# Nanobody variants against Immunity protein 51 from Agromyces

The target is Immunity protein 51 from Agromyces, possibly a single domain of it, and the binder is a nanobody. Every structure and every outcome below is computed, and no binding has been tested in the laboratory.

Target sequence: MAVFDESANDSTSYPPCVLHDARGESGQVFLAFSETAYTTLGALGYPTDGHAMRSFVIAAREHAGLDGEPDNIVYEAEFDQCFLIIDDLAAADTTASVISRAFDDPSTLERIASAATEHSR

Starting binder sequence: QVQLQESGGGLVQSGGSLRLSCAASRNVSSFLRMGWYRQAPGNQRELVASIFFHDLTRYVDSVKGRFTISRDIAENTVYLQMNSLNPEDTAVYYCKGLLVIGRRRYRYWGKGTQVTVSS

In silico complex, binder last:
């Protein structure tokens, strides 16, 4: 059987997040981001590469009072994008919810993006 | 154990098109991520396009609208359709695959295929 099933992708519950539940295969949940996530942050002047997205996600989790880099999440970042490898559905659901809520509130989104950069404050 | 082999490169005139293929020795749907990179002489290897979860794609700005990454599960192959080529696209093009098994991540590269765009 293929490791990934196209019908397992969830791009609607937590936009702009895309979730892929591979627990029946690899034992993990994968979280990635649609083009809209990158272009929305880019419109604010935030970098649109995957390393910048990793920094954003860490900051978004911390803004919500969570550990930015817990043991059950692995960040994979490249120039084009970032995705997360997550051990359990609850952690994936929480992370996607935090990010989706941030994208629904422009002032929150701007604060998190600002916190993610290495600027003097 | 895992092998990726690129093909479809060659010489093409400016404005022309090429389709690159990356044949995998393992089912392409098993890879979490596959991507195309390119390297011109004297430059660092740079990302061109990637594909996740079968159909989640990303492109660098310089190729958006001109290049399309895709996959064909039945042929066990990932493609890069390159349209409106210009001399700046001249490079060796490499296929890369990321395989995730549990917490382990394995990265595989092809040997590359040359693309040369003449004016």
């Amino acid at each position: 059987m293929a490791v990934f099933d196209e019908s397992a992708n969830d791009s609607t519950s937590y936009p702009p997040c895309v979730l892929h539940d591979a627990r029946g295969e690899s034992g993990q949940v994968f979280l990635a981001f649609s083009e809209t996530a990158y272009t929305t942050l880019g419109a604010l002047g935030y970098p649109t590469d995957g390393h910048a997205m990793r920094s954003f996600v860490i900051a978004a989790r911390e803004h919500a009072g969570l550990d930015g880099e817990p043991d059950n999440i692995v960040y994979e970042a490249e120039f084009d994008q970032c995705f997360l490898i997550i051990d359990d559905l609850a952690a994936a659901d929480t992370t996607a919810s935090v990010i989706s809520r941030a994208f629904d509130d422009p002032s929150t989104l701007e604060r998190i993006a600002s916190a993610a950069t290495e600027h003097s404050r | 154990q895992v092998q990726l082999q690129e093909s479809g490169g060659g010489l093409v005139q400016s404005g022309g098109s090429l389709r690159l293929s990356c044949a995998a020795s393992r089912n392409v749907s098993s890879f979490l991520r596959m991507g195309w990179y390119r390297q011109a002489p004297g430059n660092q290897r740079e990302l061109v396009a990637s594909i996740f979860f079968h159909d989640l794609t990303r492109y660098v700005d310089s190729v958006k609208g001109r290049f399309t990454i895709s996959r064909d599960i039945a042929e066990n192959t990932v493609y890069l359709q390159m349209n409106s080529l210009n001399p700046e696209d001249t490079a060796v093009y490499y296929c890369k695959g990321l395989l995730v098994i549990g917490r382990r991540r394995y990265r595989y590269w092809g040997k590359g295929t040359q693309v040369t765009v003449s004016s």

Binder residues are numbered sequentially along the chain shown, not by an antibody scheme. In the starting model, CDR1 and CDR2 lie over a largely nonpolar strand surface that includes the target's Phe30 and Phe83. CDR3 sets basic side chains among the target's acidic ones, with Arg105 and Arg107 both paired to Glu76. Arg58, in CDR2, forms a salt bridge with the target's Glu35. Each variant below is compared with the running best, which at first is this starting design.

1. With Leu56Ala introduced, the affinity of the binder for the target is predicted to fall. Leu56 sits in CDR2, where it lightly meets the target's Ala32, Phe33 and Ser34. The model cannot place Ala56 against the target with any confidence. The likely reason is size: alanine offers less nonpolar surface to this patch. The starting design remains the running best.

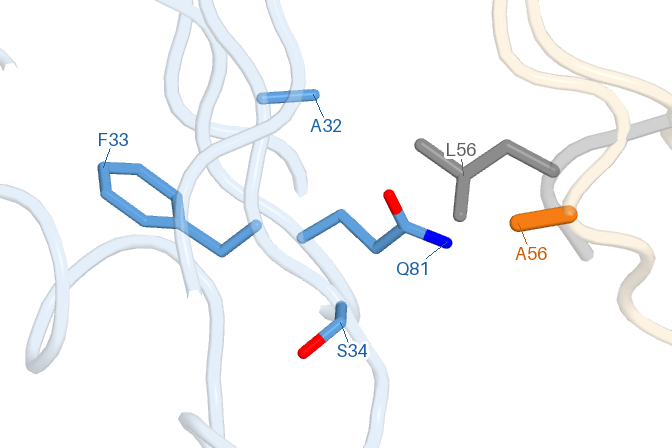
Leu56Ala, with the old side chain in gray, the new one in orange, and the target's Ala32, Phe33, Ser34 and Gln81 in blue. Dashes in these pictures mark polar contacts in a single prediction; a bond that most other predictions lack is treated as absent in the text.

2. Under the His54Gly and Asp55Val variant, interaction with the target is predicted to be strongly favoured. Both swaps are in CDR2. His54 has only slight contact with the target's Glu6, and so does Gly54. Asp55 places a negative charge near that same Glu6, whereas Val55 rests against it without charge. Elsewhere, the binder's Phe53 reaches the target's Leu31, and Arg71 hydrogen-bonds through its side chain to the backbone of Phe4. Relief of the charge repulsion probably contributes, but the two swaps are not tested apart. Both are carried forward.

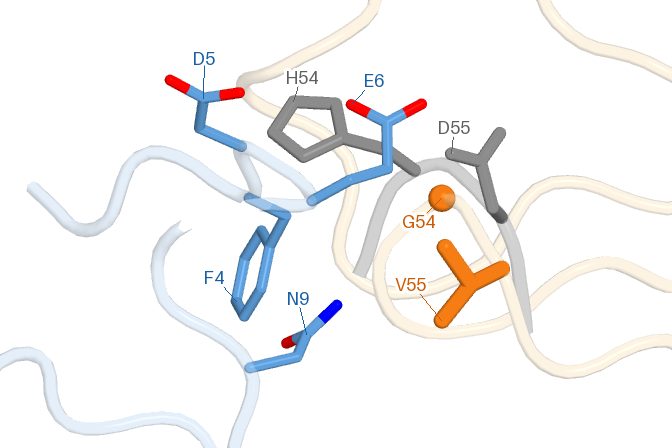
His54Gly and Asp55Val beside the target's Phe4, Asp5, Glu6 and Asn9.

3. It is Ile101Arg whose consequences for binding are reported here: by prediction, binding worsens. Ile101, in CDR3, lies against the target's Met1. Arg101 finds no lasting contact, and the binder's Arg26 also loses its place against Met1. A charged side chain is probably a poor partner for nonpolar methionine. The swap is not kept.

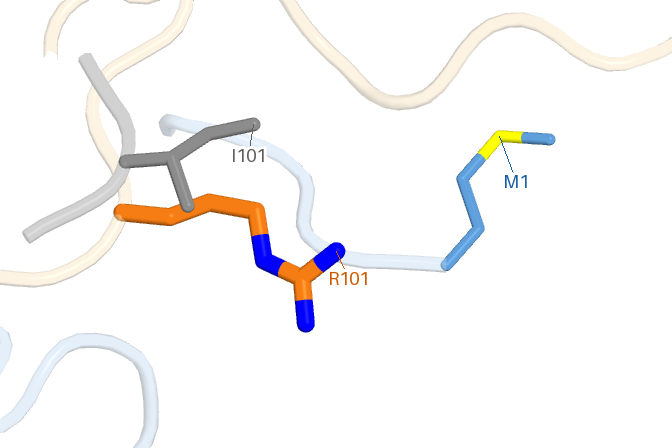
Ile101Arg beside the target's Met1.

4. With Phe31Leu and Leu32Ile in place, the target is engaged far worse than by the running best, according to the model. Both residues are in CDR1. Phe31 has a light contact with the target's Phe4 that Leu31 does not keep. Leu32 touches Phe4, Phe30 and Phe83, while Ile32 holds only the last two. Weaker cover of Phe4 may be part of the cause, though the contacts alone hardly account for so large a drop, and the swaps cannot be judged separately. Neither is kept.

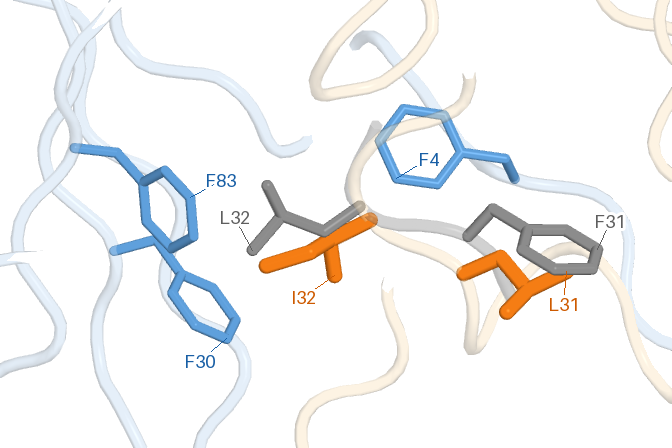
Phe31Leu and Leu32Ile beside the target's Phe4, Phe30 and Phe83.

5. Binding after Gly54Arg is predicted to be far weaker. Gly54, in CDR2, has slight contact with the target's Glu6. Arg54 instead brushes Glu25, an oppositely charged residue, without settling into a salt bridge. Meanwhile the binder's Leu32 and Ser29 both lose their contacts with Phe4. A long side chain here probably disturbs its surroundings more than its charge can repay. Gly54 stays.

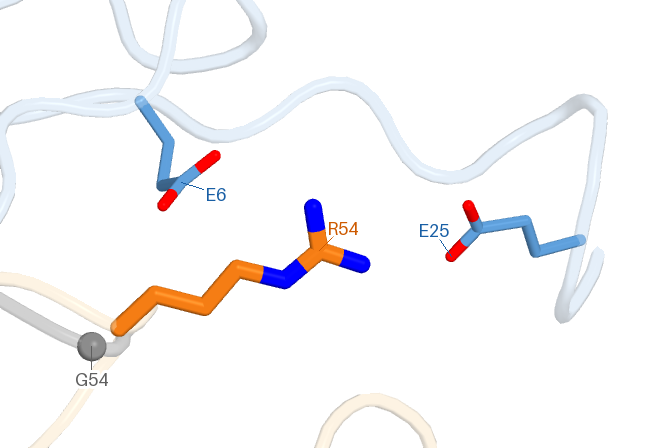
Gly54Arg beside the target's Glu6 and Glu25.

6. If Arg58Lys is applied to the binder, binding is expected to go down. Arg58, in CDR2, forms a salt bridge with the target's Glu35, lies against Tyr38 and Asp80, and hydrogen-bonds through its side chain to the backbones of Thr48 and Asp80. Lys58 keeps the salt bridge and the bond to Asp80, but loses Tyr38 and Thr48. Lysine carries the same charge with fewer hydrogen-bonding groups, which probably explains the loss. Arg58 stays.

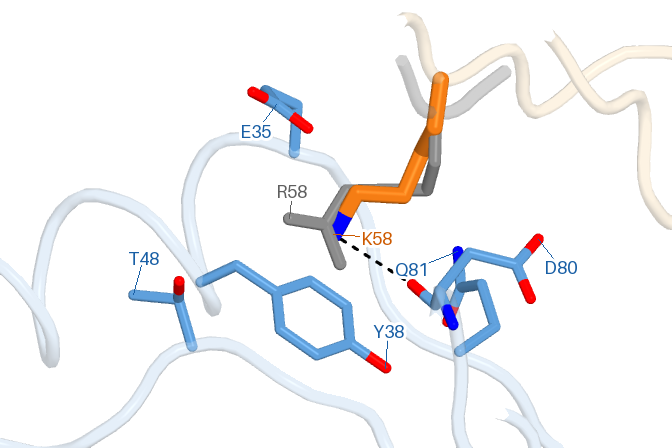
Arg58Lys beside the target's Glu35, Tyr38, Thr48, Asp80 and Gln81.

7. With Gly54Leu introduced, the affinity of the binder for the target is predicted to fall. This is the same CDR2 position as in variant 5, now given a nonpolar side chain. Leu54 does gain contact with the target's Phe4. In exchange, the binder's Phe53 loses Leu31, and Arg71 loses its hydrogen bond to the backbone of Phe4. Bulk at this position, charged or not, seems to cost more than it brings. Gly54 stays again.

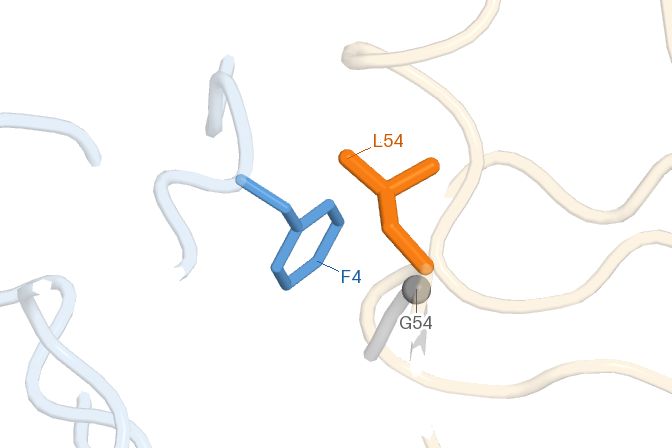
Gly54Leu beside the target's Phe4.

8. Under the Phe52Ile variant, interaction with the target is predicted to be favoured. Phe52, in CDR2, lies against the target's Gln81 and Phe83, and Ile52 keeps only Gln81. The gains are in its neighbours: Arg33 forms a salt bridge with Glu78, Ser50 hydrogen-bonds to Gln81, and Leu56 reaches Phe33. The smaller side chain may leave these residues more room. Ile52 is carried forward.

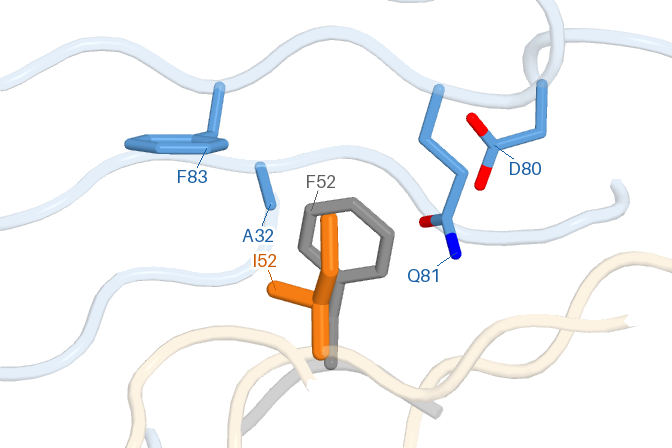
Phe52Ile beside the target's Ala32, Asp80, Gln81 and Phe83.

9. It is the pair Ile51Phe and Leu98Val whose consequences for binding are reported here: by prediction, binding worsens. At position 51, in CDR2, both the old and the new residue graze the target's Gln81. Leu98, in CDR3, rests on Phe83, while the shorter Val98 finds no lasting contact. The binder's Leu56 also loses Ala32 and Phe33. Lost nonpolar contact is the likely theme, but the pair leaves open which swap does the harm. Neither is kept.

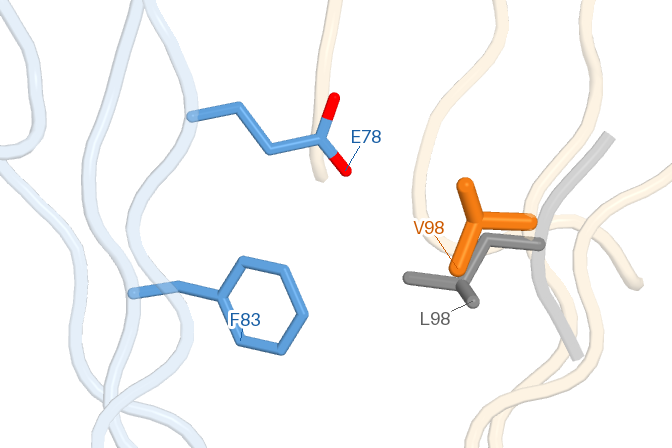
Leu98Val, from the variant that also carries Ile51Phe, beside the target's Glu78 and Phe83.

10. With Ser30Leu and Leu32Glu in place, the target is engaged worse than by the running best, according to the model. Both swaps are in CDR1. Ser30 lightly meets the target's Met1, Ala2 and Phe4, and Leu30 meets Val3 and Phe4 just as lightly. Leu32 touches Phe4, Phe30 and Phe83, and Glu32 loses the last of these. A negative charge among aromatic residues is a plausible cause, though the swaps are not separated. Neither is kept.

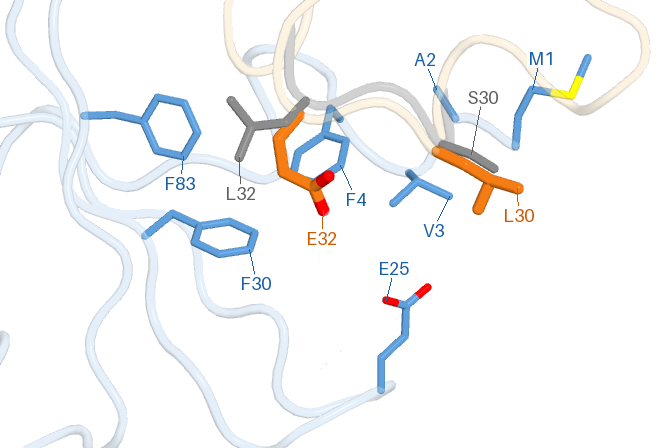
Ser30Leu and Leu32Glu beside the target's Met1, Ala2, Val3, Phe4, Glu25, Phe30 and Phe83.

11. Binding after Arg33Gly is predicted to be stronger. Arg33, in CDR1, forms salt bridges with the target's Glu78 and Asp80, and Gly33 gives up both for a slight contact with Phe79. Around it, the binder's Tyr37 and Ser50 now lie against Phe79, and the Ser50 side chain hydrogen-bonds to that residue's backbone. Removing a large side chain may open the way to Phe79, at a gain that outweighs the lost charge pairs. Gly33 is carried forward.

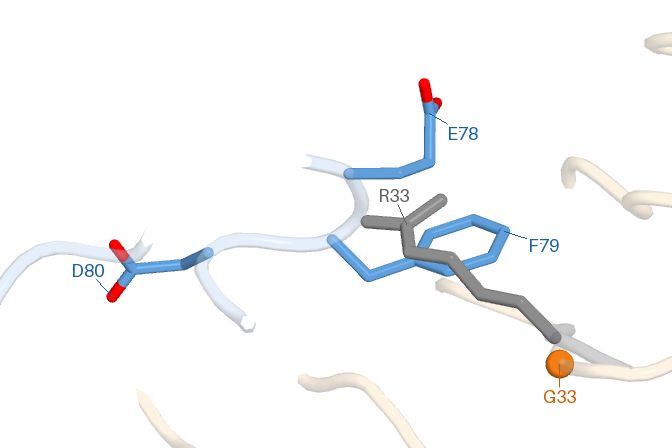
Arg33Gly beside the target's Glu78, Phe79 and Asp80.

12. If Arg105Lys is applied to the binder, binding is expected to stay about flat. Arg105, in CDR3, forms a salt bridge with the target's Glu76. Lys105 keeps it and lies closer along the same residue, while the binder's Arg107 loses its own salt bridge with Glu76. The preserved positive charge probably explains the small effect. With no clear gain, Arg105 stays.

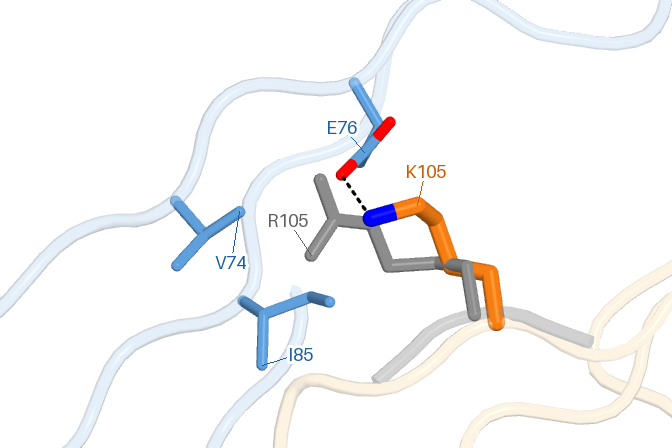
Arg105Lys beside the target's Val74, Glu76 and Ile85.

13. With Ile51Asp introduced, the affinity of the binder for the target is predicted to fall. Ile51, in CDR2, only grazes the target's Gln81, and Asp51 does the same. Ile52 gains Phe79, while Arg71 loses its hydrogen bond to the backbone of Phe4. These changes explain little. One possibility is that a negative charge is unwelcome near so acidic a target surface. Ile51 stays.

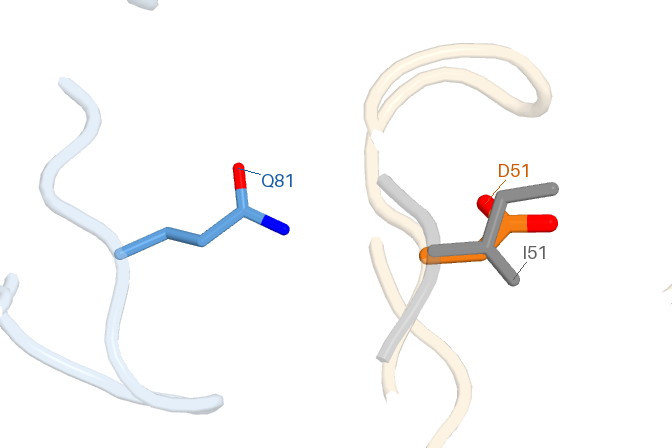
Ile51Asp beside the target's Gln81.

14. Under the Ser29Gly variant, interaction with the target is predicted to be more or less unaffected. Ser29, in CDR1, meets the target's Phe4 through a hydrogen bond between the two backbones, and Gly29 makes the same bond. Since the serine side chain takes no part, its removal probably matters little. Ser29 stays.

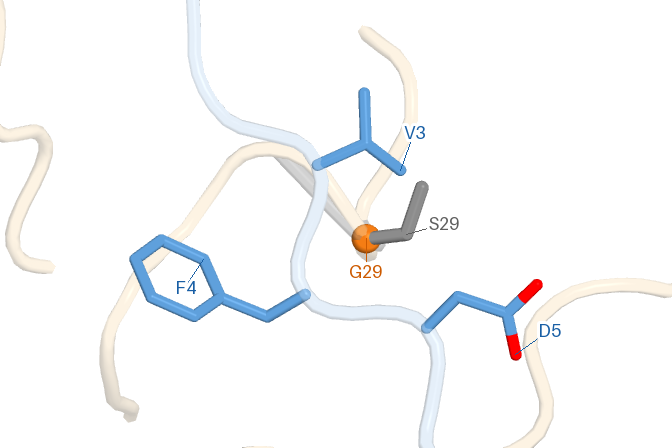
Ser29Gly beside the target's Val3, Phe4 and Asp5.

15. It is Phe53Leu whose consequences for binding are reported here: by prediction, binding roughly holds. Phe53, in CDR2, covers the target's Phe4, Val18, His20, Phe30, Leu31 and Ala32, and its backbone hydrogen-bonds to Asn9. Leu53 keeps the backbone bond but covers only Phe4 and His20, while the binder's Arg71 gains a salt bridge with Glu6. Leucine is still nonpolar, which may be enough here. Phe53 stays.

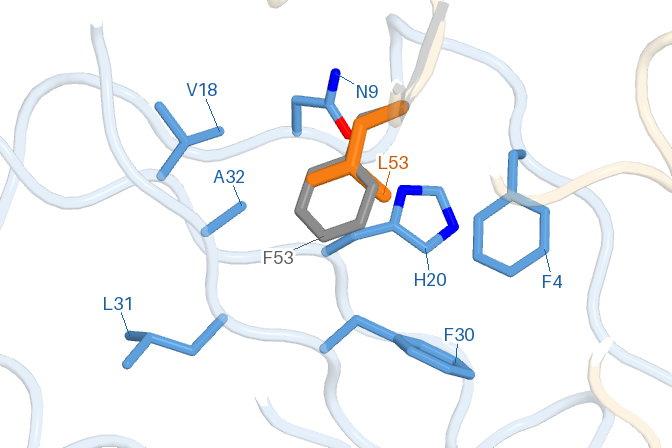
Phe53Leu beside the target's Phe4, Asn9, Val18, His20, Phe30, Leu31 and Ala32.

16. With Phe53Glu and Gly97Leu in place, the target is engaged far worse than by the running best, according to the model. Glu53 keeps the backbone bond to the target's Asn9 and hydrogen-bonds to His20, but abandons Phe4, Val18, Phe30, Leu31 and Ala32. In CDR3, position 97 has a slight contact with Phe79 before and after. A charged side chain on a nonpolar patch is the likelier culprit, though Gly97Leu is never tested alone. Neither is kept.

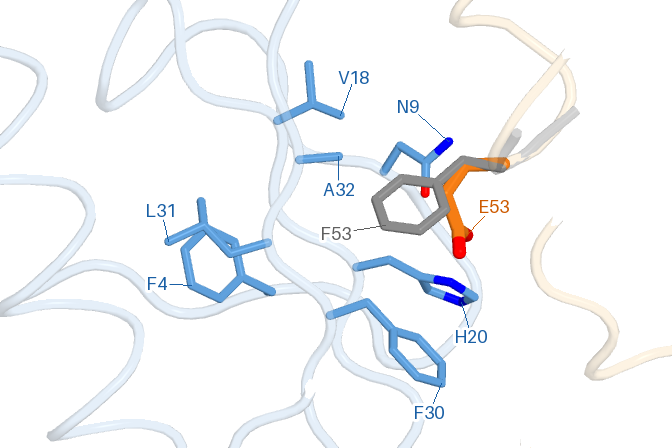
Phe53Glu, from the variant that also carries Gly97Leu, beside the target's Phe4, Asn9, Val18, His20, Phe30, Leu31 and Ala32.

17. Binding after Arg26Phe is predicted to be about the same. Arg26, in CDR1, has a slight contact with the target's Met1, and Phe26 has no lasting one. A residue that contributes so little can probably be exchanged at little cost. Arg26 stays.

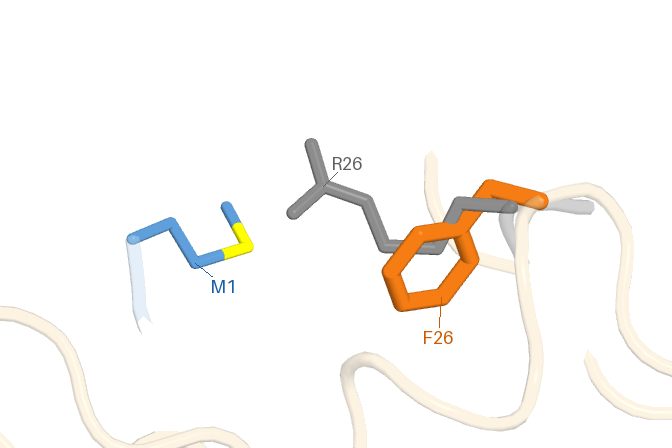
Arg26Phe beside the target's Met1.

18. If Ile52Asn and Gly102Tyr are applied to the binder, binding is expected to go down sharply. Ile52, in CDR2, lies against the target's Gln81 and Phe83. Asn52 keeps Phe83 and hydrogen-bonds to Asp80, but Ser50 loses its contacts with Phe79 and Gln81. In CDR3, position 102 keeps its backbone hydrogen bond to Gln28. A polar residue may suit position 52 poorly, yet the swaps come together and the blame cannot be assigned. Neither is kept.

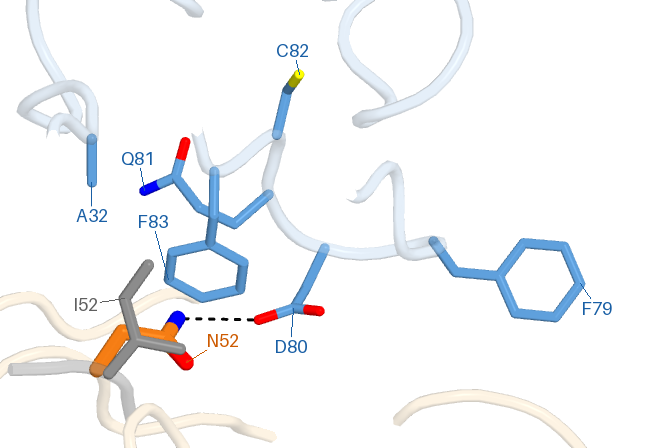
Ile52Asn, from the variant that also carries Gly102Tyr, beside the target's Ala32, Phe79, Asp80, Gln81, Cys82 and Phe83.

The overall best is therefore the variant 11 design, which carries Arg33Gly, Phe52Ile, His54Gly and Asp55Val. It is predicted to bind far better than the starting design.

Final binder sequence: QVQLQESGGGLVQSGGSLRLSCAASRNVSSFLGMGWYRQAPGNQRELVASIIFGVLTRYVDSVKGRFTISRDIAENTVYLQMNSLNPEDTAVYYCKGLLVIGRRRYRYWGKGTQVTVSS

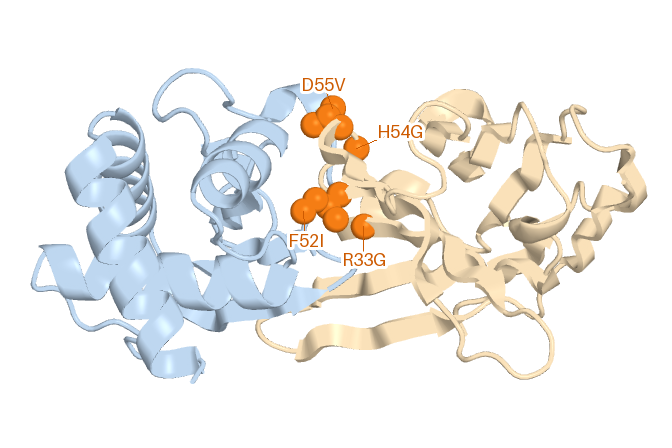
The whole final complex, with the target in pale blue, the binder in pale orange, and the side chains that differ from the start as orange spheres.

What does this target want from a binder? The predictions favor nonpolar side chains over the patch around Phe4, Phe30 and Phe83. Binder position 53 accepts phenylalanine or leucine, while glutamate there fares badly, albeit alongside a second swap. Leucine is the best residue tried at 32 and 56, and isoleucine at 51, 52 and 101.

Small residues are favored where bulk gets in the way. Glycine at 54 outdoes both arginine and leucine, and glycine at 33 goes with new contacts to Phe79. Valine at 55 avoids setting a negative charge beside Glu6, though its benefit is never separated from that of Gly54.

Basic residues suit the acidic positions, but not interchangeably. Arginine is favored over lysine at 58, facing Glu35, while either serves at 105, facing Glu76. Nor is every salt bridge worth keeping, as position 33 shows. Positions 26 and 29 tolerate the swaps tried and offer little to gain. The things to avoid are added negative charge at the interface, charged side chains against Met1 or the nonpolar patch, and bulk at position 54.